# Changing a nanobody against an MmcQ-like protein from Pedobacter

The starting design is a 114-residue nanobody that sits against a largely helical surface of an MmcQ-like protein from Pedobacter. All structures and binding outcomes here come from prediction rather than experiment.

Target sequence: MITAAWIESVCLDFEGVTEHPHFDKKAFKFKNRIFATLDFERGKLSIKLSEIDQSVFCDFQPEKIYRANGAWGKQGWTIFAFNTLKSAMLIDALTLGYVMISQNKNKLS

Starting design: QVQLQESGGGLVQAGGSLRLSCAASGSIGGIYFTGWYRQAPGKQREFVAISTMFGDYYAGSVKGRFTISRDNAKNTVYLQMNSLEPEDTAVYYCNVMLGLQRYWGQGTQVTVSA

The two are predicted to dock like this:
């Protein structure tokens, strides 16, 4: 069972990430920018992902992982209905969100 | 810095198979994510397959036909492509994420004729 404490521990293990109250949710920030919000009561974890990474998760499990409405989704906000998702996938998604918010831009070789 | 070299592309008849390889050079410790993406002419680059330490993820259009794998001792990622269709025609790009940095190969052409 995925717990709020577990999600918090994963997020806080990333360098420079802090936890903040966000209305009835929790927000996780890097350098004062939110990259994830946790709505534990509704079983939703919202993560800001690059377009490429957003497509990976949305295509993989579209019933459980989908773009946020409107402009939020276009900015990379991706909703994970995590109660039936594997914890390892959430680690992958949170890691990619952290990479996106902690980097200025993606590199291409 | 990491450099990636894709190989194994080419021309193949529909129904055939190809195996793509992506060899990484340079300092490679702890590749977290690696994957294959493709881009057909006039289309956006799209996800094909991703492998992490925790699981493999496939686009719906290739699931059951393509298999990603990796050989960490050889610093090489593979994409086995079976039952190829003309719509699989694209340039295929290897991608790795080492630490917090993402690296792309230059691509290898796959052409599937009817």
């Amino acid at each position: 069972m995925i717990t709020a404490a577990w999600i918090e521990s994963v997020c806080l293990d990333f360098e420079g990430v802090t936890e903040h109250p966000h209305f009835d949710k929790k927000a996780f920030k890097f350098k004062n920018r939110i990259f994830a919000t946790l709505d534990f009561e509704r079983g939703k974890l919202s993560i800001k992902l690059s377009e490429i990474d957003q497509s990976v998760f949305c295509d993989f499990q579209p019933e459980k992982i989908y773009r946020a409405n409107g402009a939020w989704g276009k900015q990379g906000w991706t909703i994970f209905a995590f109660n039936t998702l594997k914890s390892a996938m959430l680690i992958d998604a949170l890691t990619l969100g952290y990479v996106m918010i902690s980097q200025n831009k993606n590199k291409l070789s | 810095q990491v450099q990636l070299q894709e190989s194994g592309g080419g021309l193949v008849q529909a129904g055939g198979s190809l195996r793509l390889s992506c060899a990484a050079s340079g300092s490679i410790g702890g590749i977290y994510f690696t994957g294959w993406y493709r881009q057909a002419p006039g289309k956006q680059r799209e996800f094909v397959a991703i492998s992490t330490m925790f699981g493999d993820y496939y686009a719906g259009s290739v699931k059951g036909r393509f298999t990603i794998s990796r050989d960490n001792a050889k610093n090489t990622v593979y994409l086995q492509m079976n039952s190829l269709e003309p719509e699989d025609t694209a340039v295929y790009y290897c991608n790795v994420m080492l630490g917090l940095q993402r690296y792309w190969g230059q691509g290898t052409q796959v052409t599937v004729s009817a």

Numbering runs sequentially along each chain, without an antibody scheme.

The binder's Tyr32 in CDR1 and Thr52 and Tyr57 in CDR2 all hydrogen-bond to target Asp92, with binder Phe33 and Phe54 packing nearby. CDR3 lies against target Leu96, Tyr98 and Val99, and its Arg102 forms a salt bridge with target Asp53. The framework also takes part: Tyr37 and Trp104 meet target Ile52, while Phe47, along with CDR2's Ile50, meets target Val56.

Each design changes the reference, meaning the best binder so far. Changes always refer to binder residues.

## Thr52Arg + Arg102Glu

Binder Thr52 hydrogen-bonds to target Asp92, and binder Arg102 pairs with target Asp53. The model suggests that changing both leaves affinity far lower than before.

No reliable pose emerges. Arginine may be too long for the site, and glutamate may repel target Asp53, but the effects cannot be separated. The starting design remains the reference.

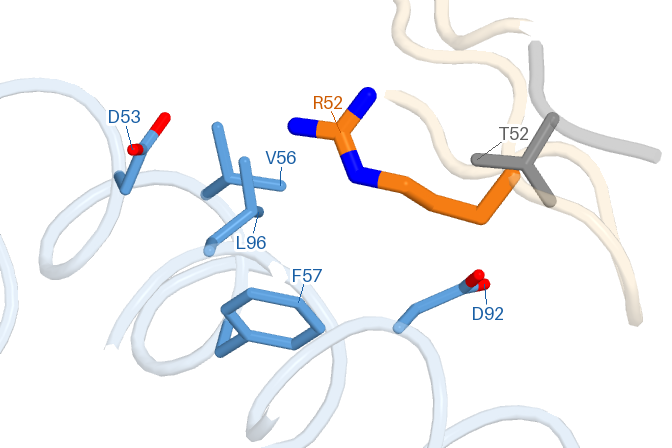
Thr52Arg, overlaid on the earlier pose near target Asp53, Phe57 and Asp92, with the old side chain gray, the new one orange and target residues blue. Here and below, any dashes link polar atoms that lie close in one sampled model; the description keeps to bonds found in a majority of the models.

## Gly30Ser + Leu100Ile

Binder Gly30 has no lasting contact. Leu100 rests on target Tyr98 and Val99, and its backbone hydrogen-bonds to target Gln103. This variant's engagement with the target likely remains steady.

Ser30 is also free of stable contacts. Ile100 loses target Tyr98 but retains the other two interactions, which may be enough. Neither change is kept.

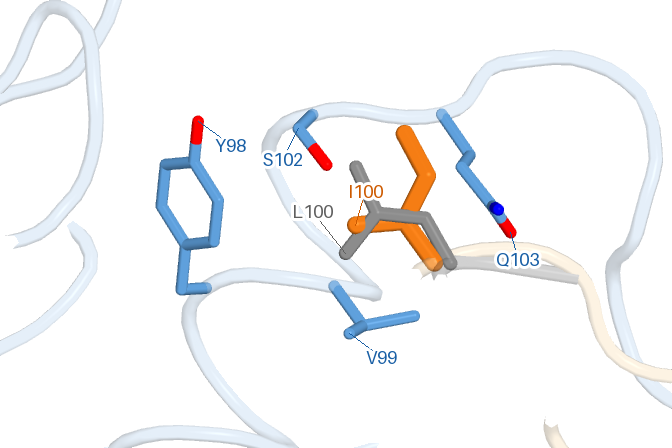
Leu100Ile beside target Tyr98, Val99 and Gln103.

## Tyr57Lys + Arg102Ile

Binder Tyr57 packs against target Phe60 and Met89 and hydrogen-bonds to target Asp92, while Arg102 supplies the salt bridge. With both changes, the complex is predicted to form far less readily.

The model cannot place this binder confidently. Lysine offers no ring for the hydrophobic patch and isoleucine no charge for target Asp53, so either loss could contribute. The reference stands.

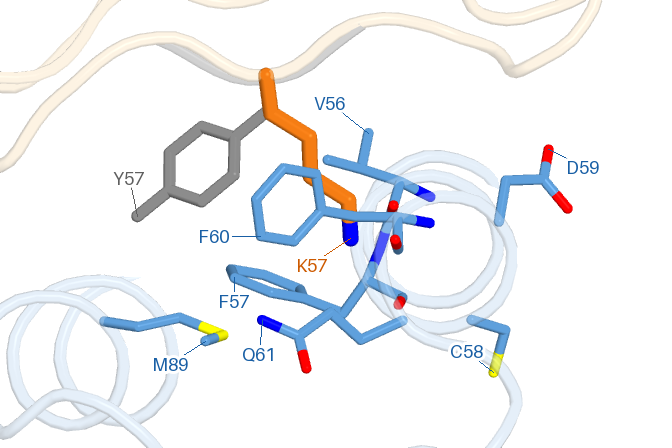
Tyr57Lys, overlaid on the earlier pose near target Val56, Phe57, Phe60 and Met89.

## Tyr32Asn + Leu100Trp

Binder Tyr32 touches target Thr95 and hydrogen-bonds to target Asp92, while Leu100 covers target Tyr98 and Val99. When these changes enter the reference, predicted binding is essentially unchanged.

Asn32 makes no steady contact. Trp100 spreads over target Phe14, Thr95, Tyr98 and Val99 but lacks the backbone bond to target Gln103. Gains may offset losses, and the pair is set aside.

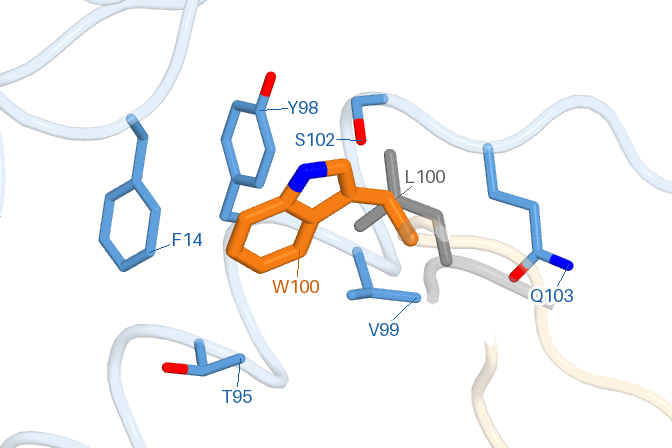
Leu100Trp among target Phe14, Thr95, Tyr98 and Val99.

## Phe54Tyr + Met97Val

Binder Phe54 lies on target Ala88 and Ile91, and Met97 on target Leu96 and Val99. Compared with the reference, the variant ranks about equally for predicted binding.

Tyr54 only grazes target Ala88 and Asp92, and the shorter Val97 scarcely reaches methionine's partners. Close packing at these positions seems to matter little. The reference stays.

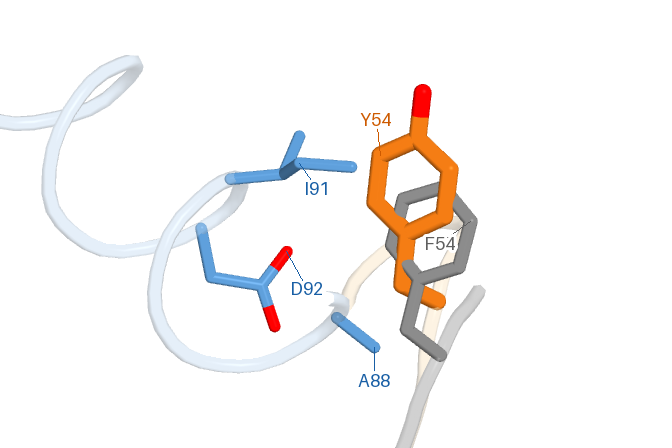
Phe54Tyr near target Ala88, Ile91 and Asp92.

## Leu100Ala + Arg102Gly

Binder Leu100 and Arg102 link CDR3 to target Tyr98, Val99, Gln103 and Asp53. The double mutant is expected to bind far less avidly than the reference.

There is no dependable pose to inspect. Trimming both side chains plausibly strips away too much at once, and glycine may loosen the loop. Both changes are dropped.

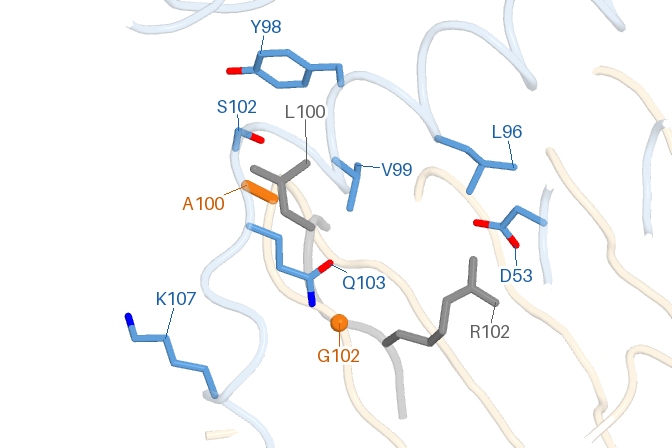
Leu100Ala + Arg102Gly near target Asp53, Tyr98, Val99 and Gln103.

## Gly55Met + Leu100Thr

Binder Gly55, in CDR2, has no side chain and no steady contact, while Leu100 packs against target Tyr98 and Val99. The model suggests that this pair leaves affinity far higher than before.

Met55 reaches target Phe60, Lys86, Ala88 and Met89. Thr100 keeps target Val99 and the backbone bond to target Gln103, much as isoleucine does. A flexible, nonpolar methionine filling unused surface is the likelier explanation, although neither change is tested alone. This design becomes the reference.

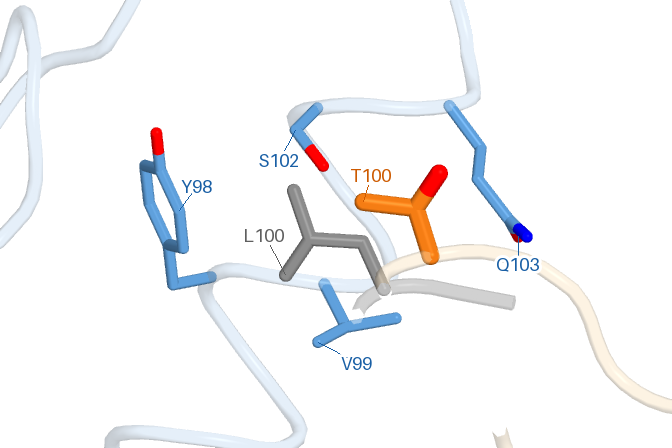
Leu100Thr beside target Tyr98, Val99 and Gln103.

## Tyr32Gly + Thr52Tyr

In the new reference, binder Tyr32 rests on target Thr95, and Thr52 still bonds to target Asp92. The variant's engagement with the target likely holds steady.

Gly32 loses contact. Tyr52 hydrogen-bonds to target Asp53 and packs against target Val56, Phe57, Asp92 and Leu96, while the binder backbone at 53 and 54 bonds to target Asp92. Binder Met97 and Trp104 lose their packing, however, so the ring seems to trade one set of contacts for another. The pair is not kept.

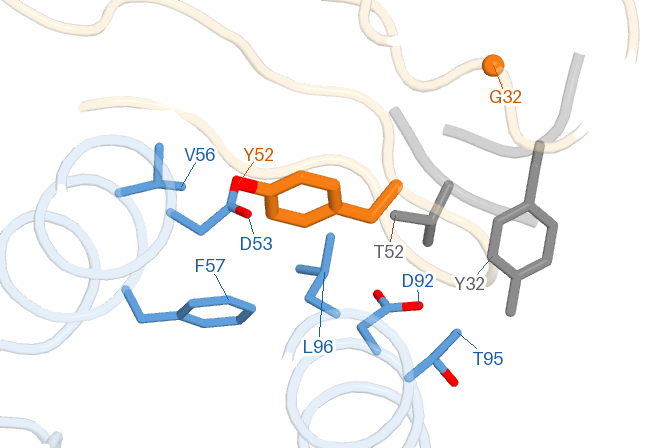
Thr52Tyr + Tyr32Gly among target Asp53, Phe57, Asp92, Thr95 and Leu96.

## Phe33Asn + Thr52Tyr

Binder Phe33 packs against target Leu96, and Thr52 against target Asp92. With these changes, the complex is predicted to form about as readily.

Asn33 only brushes target Leu96. Tyr52 repeats its broad contacts, perhaps covering for the missing ring, and binder Met53 engages target Asp92 and Thr95. Binder Tyr32 and Met97 lose their packing, suggesting another even exchange. The reference is unchanged.

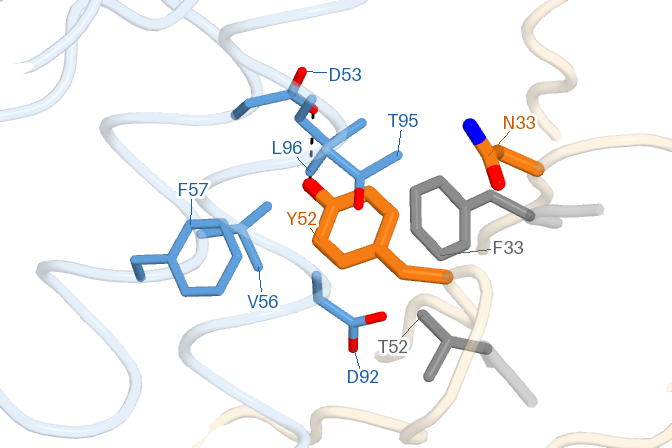
Thr52Tyr + Phe33Asn among target Asp53, Val56, Asp92 and Leu96.

## Thr52Ser + Tyr57Thr

Binder Thr52 and Tyr57 both bond to target Asp92, and the tyrosine also packs against target Val56, Phe57, Phe60 and Met89. When both are replaced, predicted binding is greatly weakened.

Ser52 preserves its hydrogen bond, but Thr57 reaches only target Phe60, and binder Met55 slips off target Ala88 and Met89. New framework contacts from Arg45 and Phe47 apparently cannot compensate. Threonine is probably too short to replace tyrosine here, and the reference stands.

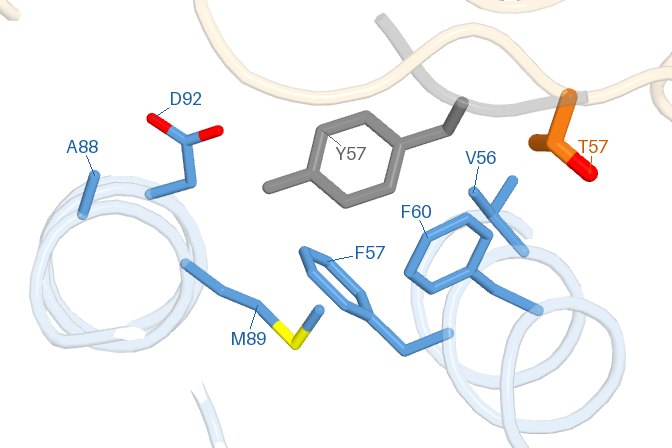
Tyr57Thr near target Val56, Phe57, Phe60, Met89 and Asp92.

## Tyr57Trp + Thr100Gln

Binder Tyr57 joins that hydrophobic patch to target Asp92, while Thr100 contacts target Val99 and Gln103. Against the reference, this variant ranks far lower for predicted binding.

No convincing pose is found. Tryptophan is aromatic, but it is bulkier and lacks tyrosine's hydroxyl, so it may fit poorly. Glutamine could also be responsible. Neither change is kept.

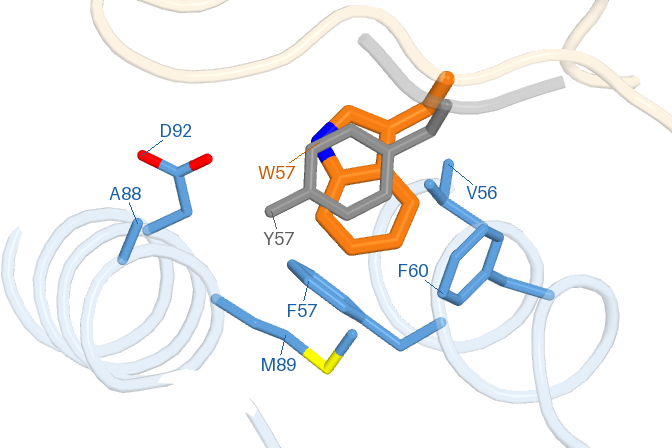
Tyr57Trp near target Val56, Phe57, Phe60, Met89 and Asp92.

## Asp56Gly + Tyr58Phe

Binder Asp56 and Tyr58 flank Tyr57, and each only skims target Phe60. The mutant should bind about as well as the reference, according to the model.

Gly56 and Phe58 are equally marginal, suggesting that the lost carboxylate and hydroxyl do little at the interface. The reference stays.

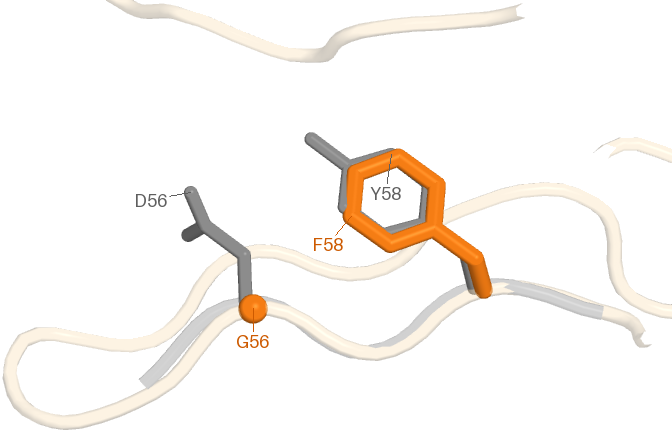
Tyr58Phe + Asp56Gly, with no target residue near enough to draw.

## Thr52Ser + Asp56Ile

Binder Thr52 both packs against and bonds to target Asp92, whereas Asp56 has only its glancing contact with target Phe60. The model suggests that this pair leaves affinity higher than before.

Ser52 keeps the hydrogen bond, and Ile56 has no stable contact. Binder Phe47 gains target Asp59 as Phe54 loses target Ala88. These shifts do not clearly explain the gain. They come with a serine that is evidently tolerated, which points to Tyr57Thr as the problem in its earlier pairing. This design is the new reference.

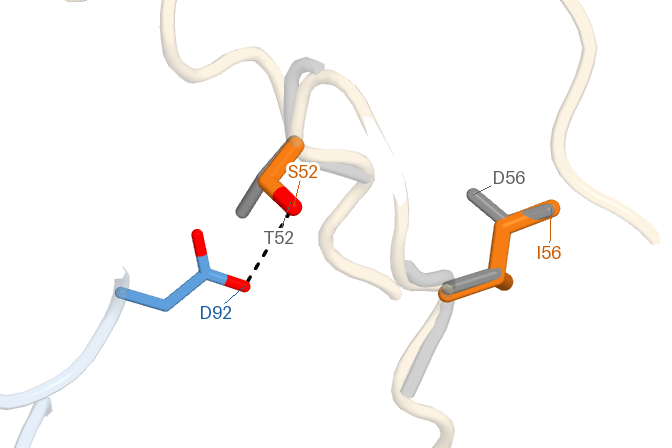
Thr52Ser + Asp56Ile with target Asp92.

## Gly99Val + Arg102Thr

Binder Gly99 lightly touches target Val99, and Arg102 holds the salt bridge to target Asp53. This variant's engagement with the target likely stays level.

Thr102 hydrogen-bonds to target Gln103, as does the binder backbone at 98, 99 and 102. Binder Tyr32 and Phe47 lose some contacts. The salt bridge thus appears replaceable when CDR3 finds other polar partners, so its loss need not alone explain the earlier results at 102. The pair is set aside.

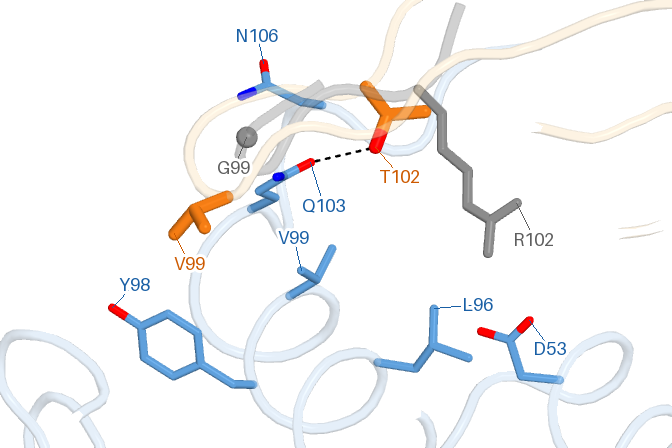
Arg102Thr + Gly99Val near target Asp53, Val99 and Gln103.

## Ser52His + Thr100Gln

Binder Ser52 bonds to target Asp92, and Thr100 contacts target Val99 and Gln103. With both changes, the complex is predicted to form far less readily.

His52 packs against target Phe57 and Asp92 without a hydrogen bond. Binder Tyr32 and Phe33 also lose target Asp92, though Phe54 gains a backbone bond to it. Gln100 retains threonine's contacts. Disruption around the aspartate is a plausible cause, but both designs containing Gln100 fare badly, so it remains suspect. The reference stands.

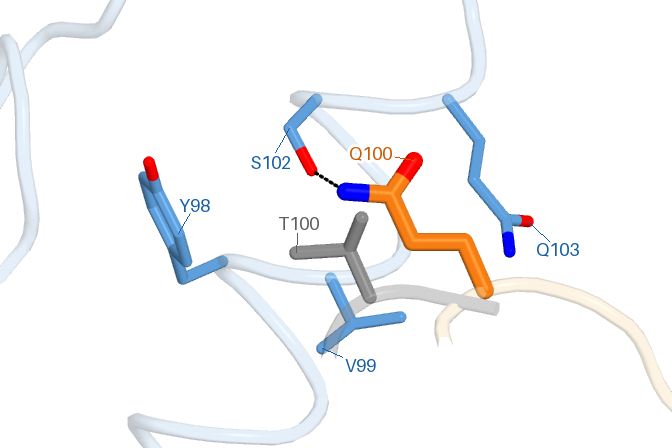
Thr100Gln beside target Tyr98, Val99 and Gln103.

## Tyr32Leu + Met97Val

Binder Tyr32 bonds to target Asp92 and rests on target Thr95, while Met97 covers target Leu96 and Val99. When these changes enter the reference, predicted binding improves.

Leu32 hardly touches target Thr95, and Val97 keeps only target Val99. Binder Phe54 regains target Ala88, and Thr100 shifts from target Val99 to Ser102. Smaller side chains may let the loops settle differently, but the contacts offer no clear explanation, and Met97Val brings no gain in its earlier pairing. Both changes are carried forward.

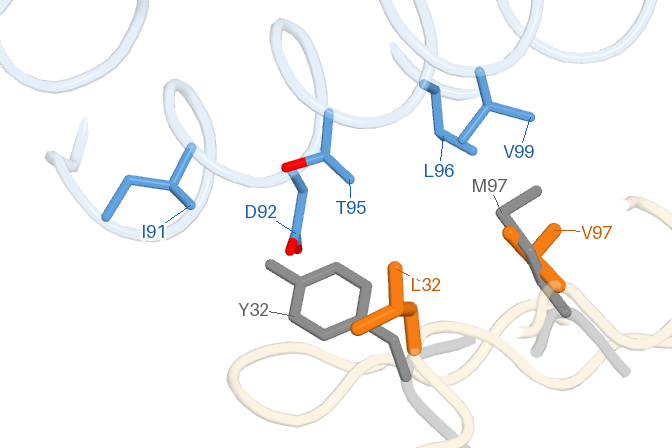
Met97Val + Tyr32Leu near target Asp92, Thr95, Leu96 and Val99.

## Thr34Val + Gln101Thr

Binder Thr34 has no steady contact, and Gln101 just brushes target Gln103. Compared with the reference, the variant ranks about equally for predicted binding.

Val34 and Thr101 remain similarly peripheral, which probably explains the tolerance. Binder Phe54 leaves target Ala88 at no apparent cost. Neither change is kept.

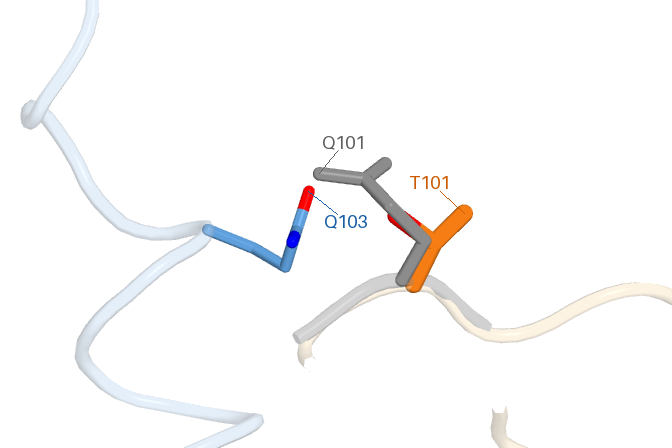
Gln101Thr beside target Gln103.

## Met53Lys + Phe54Tyr

Binder Met53 makes no lasting contact, and Phe54 rests on target Ala88. The mutant is expected to bind about as avidly as the reference.

Lys53 finds no stable partner, and Tyr54 keeps the same packing, so the added charge and hydroxyl seem to go unused. The reference stays.

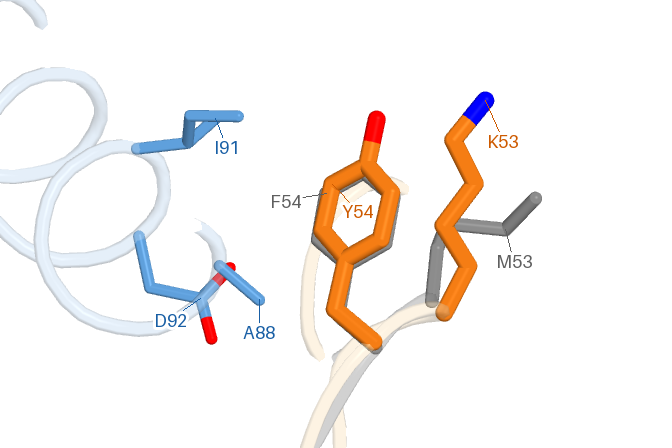
Phe54Tyr + Met53Lys near target Ala88, Ile91 and Asp92.

## The resulting design

The best design overall carries Tyr32Leu + Thr52Ser + Gly55Met + Asp56Ile + Met97Val + Leu100Thr. It is predicted to bind far better than the starting design, with a confidently modelled interface.

Final sequence: QVQLQESGGGLVQAGGSLRLSCAASGSIGGILFTGWYRQAPGKQREFVAISSMFMIYYAGSVKGRFTISRDNAKNTVYLQMNSLEPEDTAVYYCNVVLGTQRYWGQGTQVTVSA

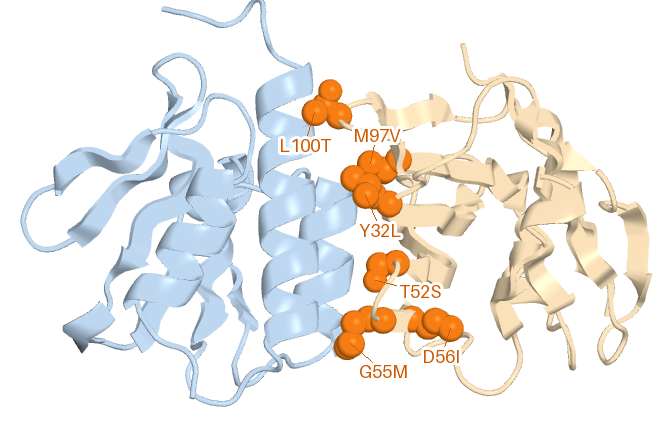
The whole final complex, with the target pale blue, the binder pale orange and side chains that differ from the start as orange spheres.

## What this target wants from a binder

The predictions favor a CDR2 that covers the hydrophobic surface around target Phe60 and Met89 while hydrogen-bonding to target Asp92. Binder Tyr57 does both jobs, and every design replacing it fares far worse, though always with a second change. Methionine at binder 55 extends that coverage and accompanies the largest predicted gain. At binder 52, the favored designs have a small hydroxyl side chain, and tyrosine is tolerated.

In CDR3, the predictions favor a compact threonine at binder 100, whose backbone bonds to target Gln103, although leucine, isoleucine and tryptophan are also accommodated. Binder 102 does best with a polar partner, either through arginine pairing with target Asp53 or through threonine bonding to target Gln103 in a loop that also carries Gly99Val. Binder Phe33, Tyr37, Phe47 and Trp104 supply aromatic packing, though the framework residues are untested. Positions 32 and 97 accept smaller nonpolar side chains, and peripheral changes mostly matter little.

The predictions argue against replacing Tyr57 or removing Arg102 without a substitute interaction. They also counsel caution with arginine or histidine at 52 and alanine or glutamine at 100, each seen only in unfavorable pairs. Extra contacts alone do not reliably improve predicted binding, since a gain at one position often comes with a loss elsewhere.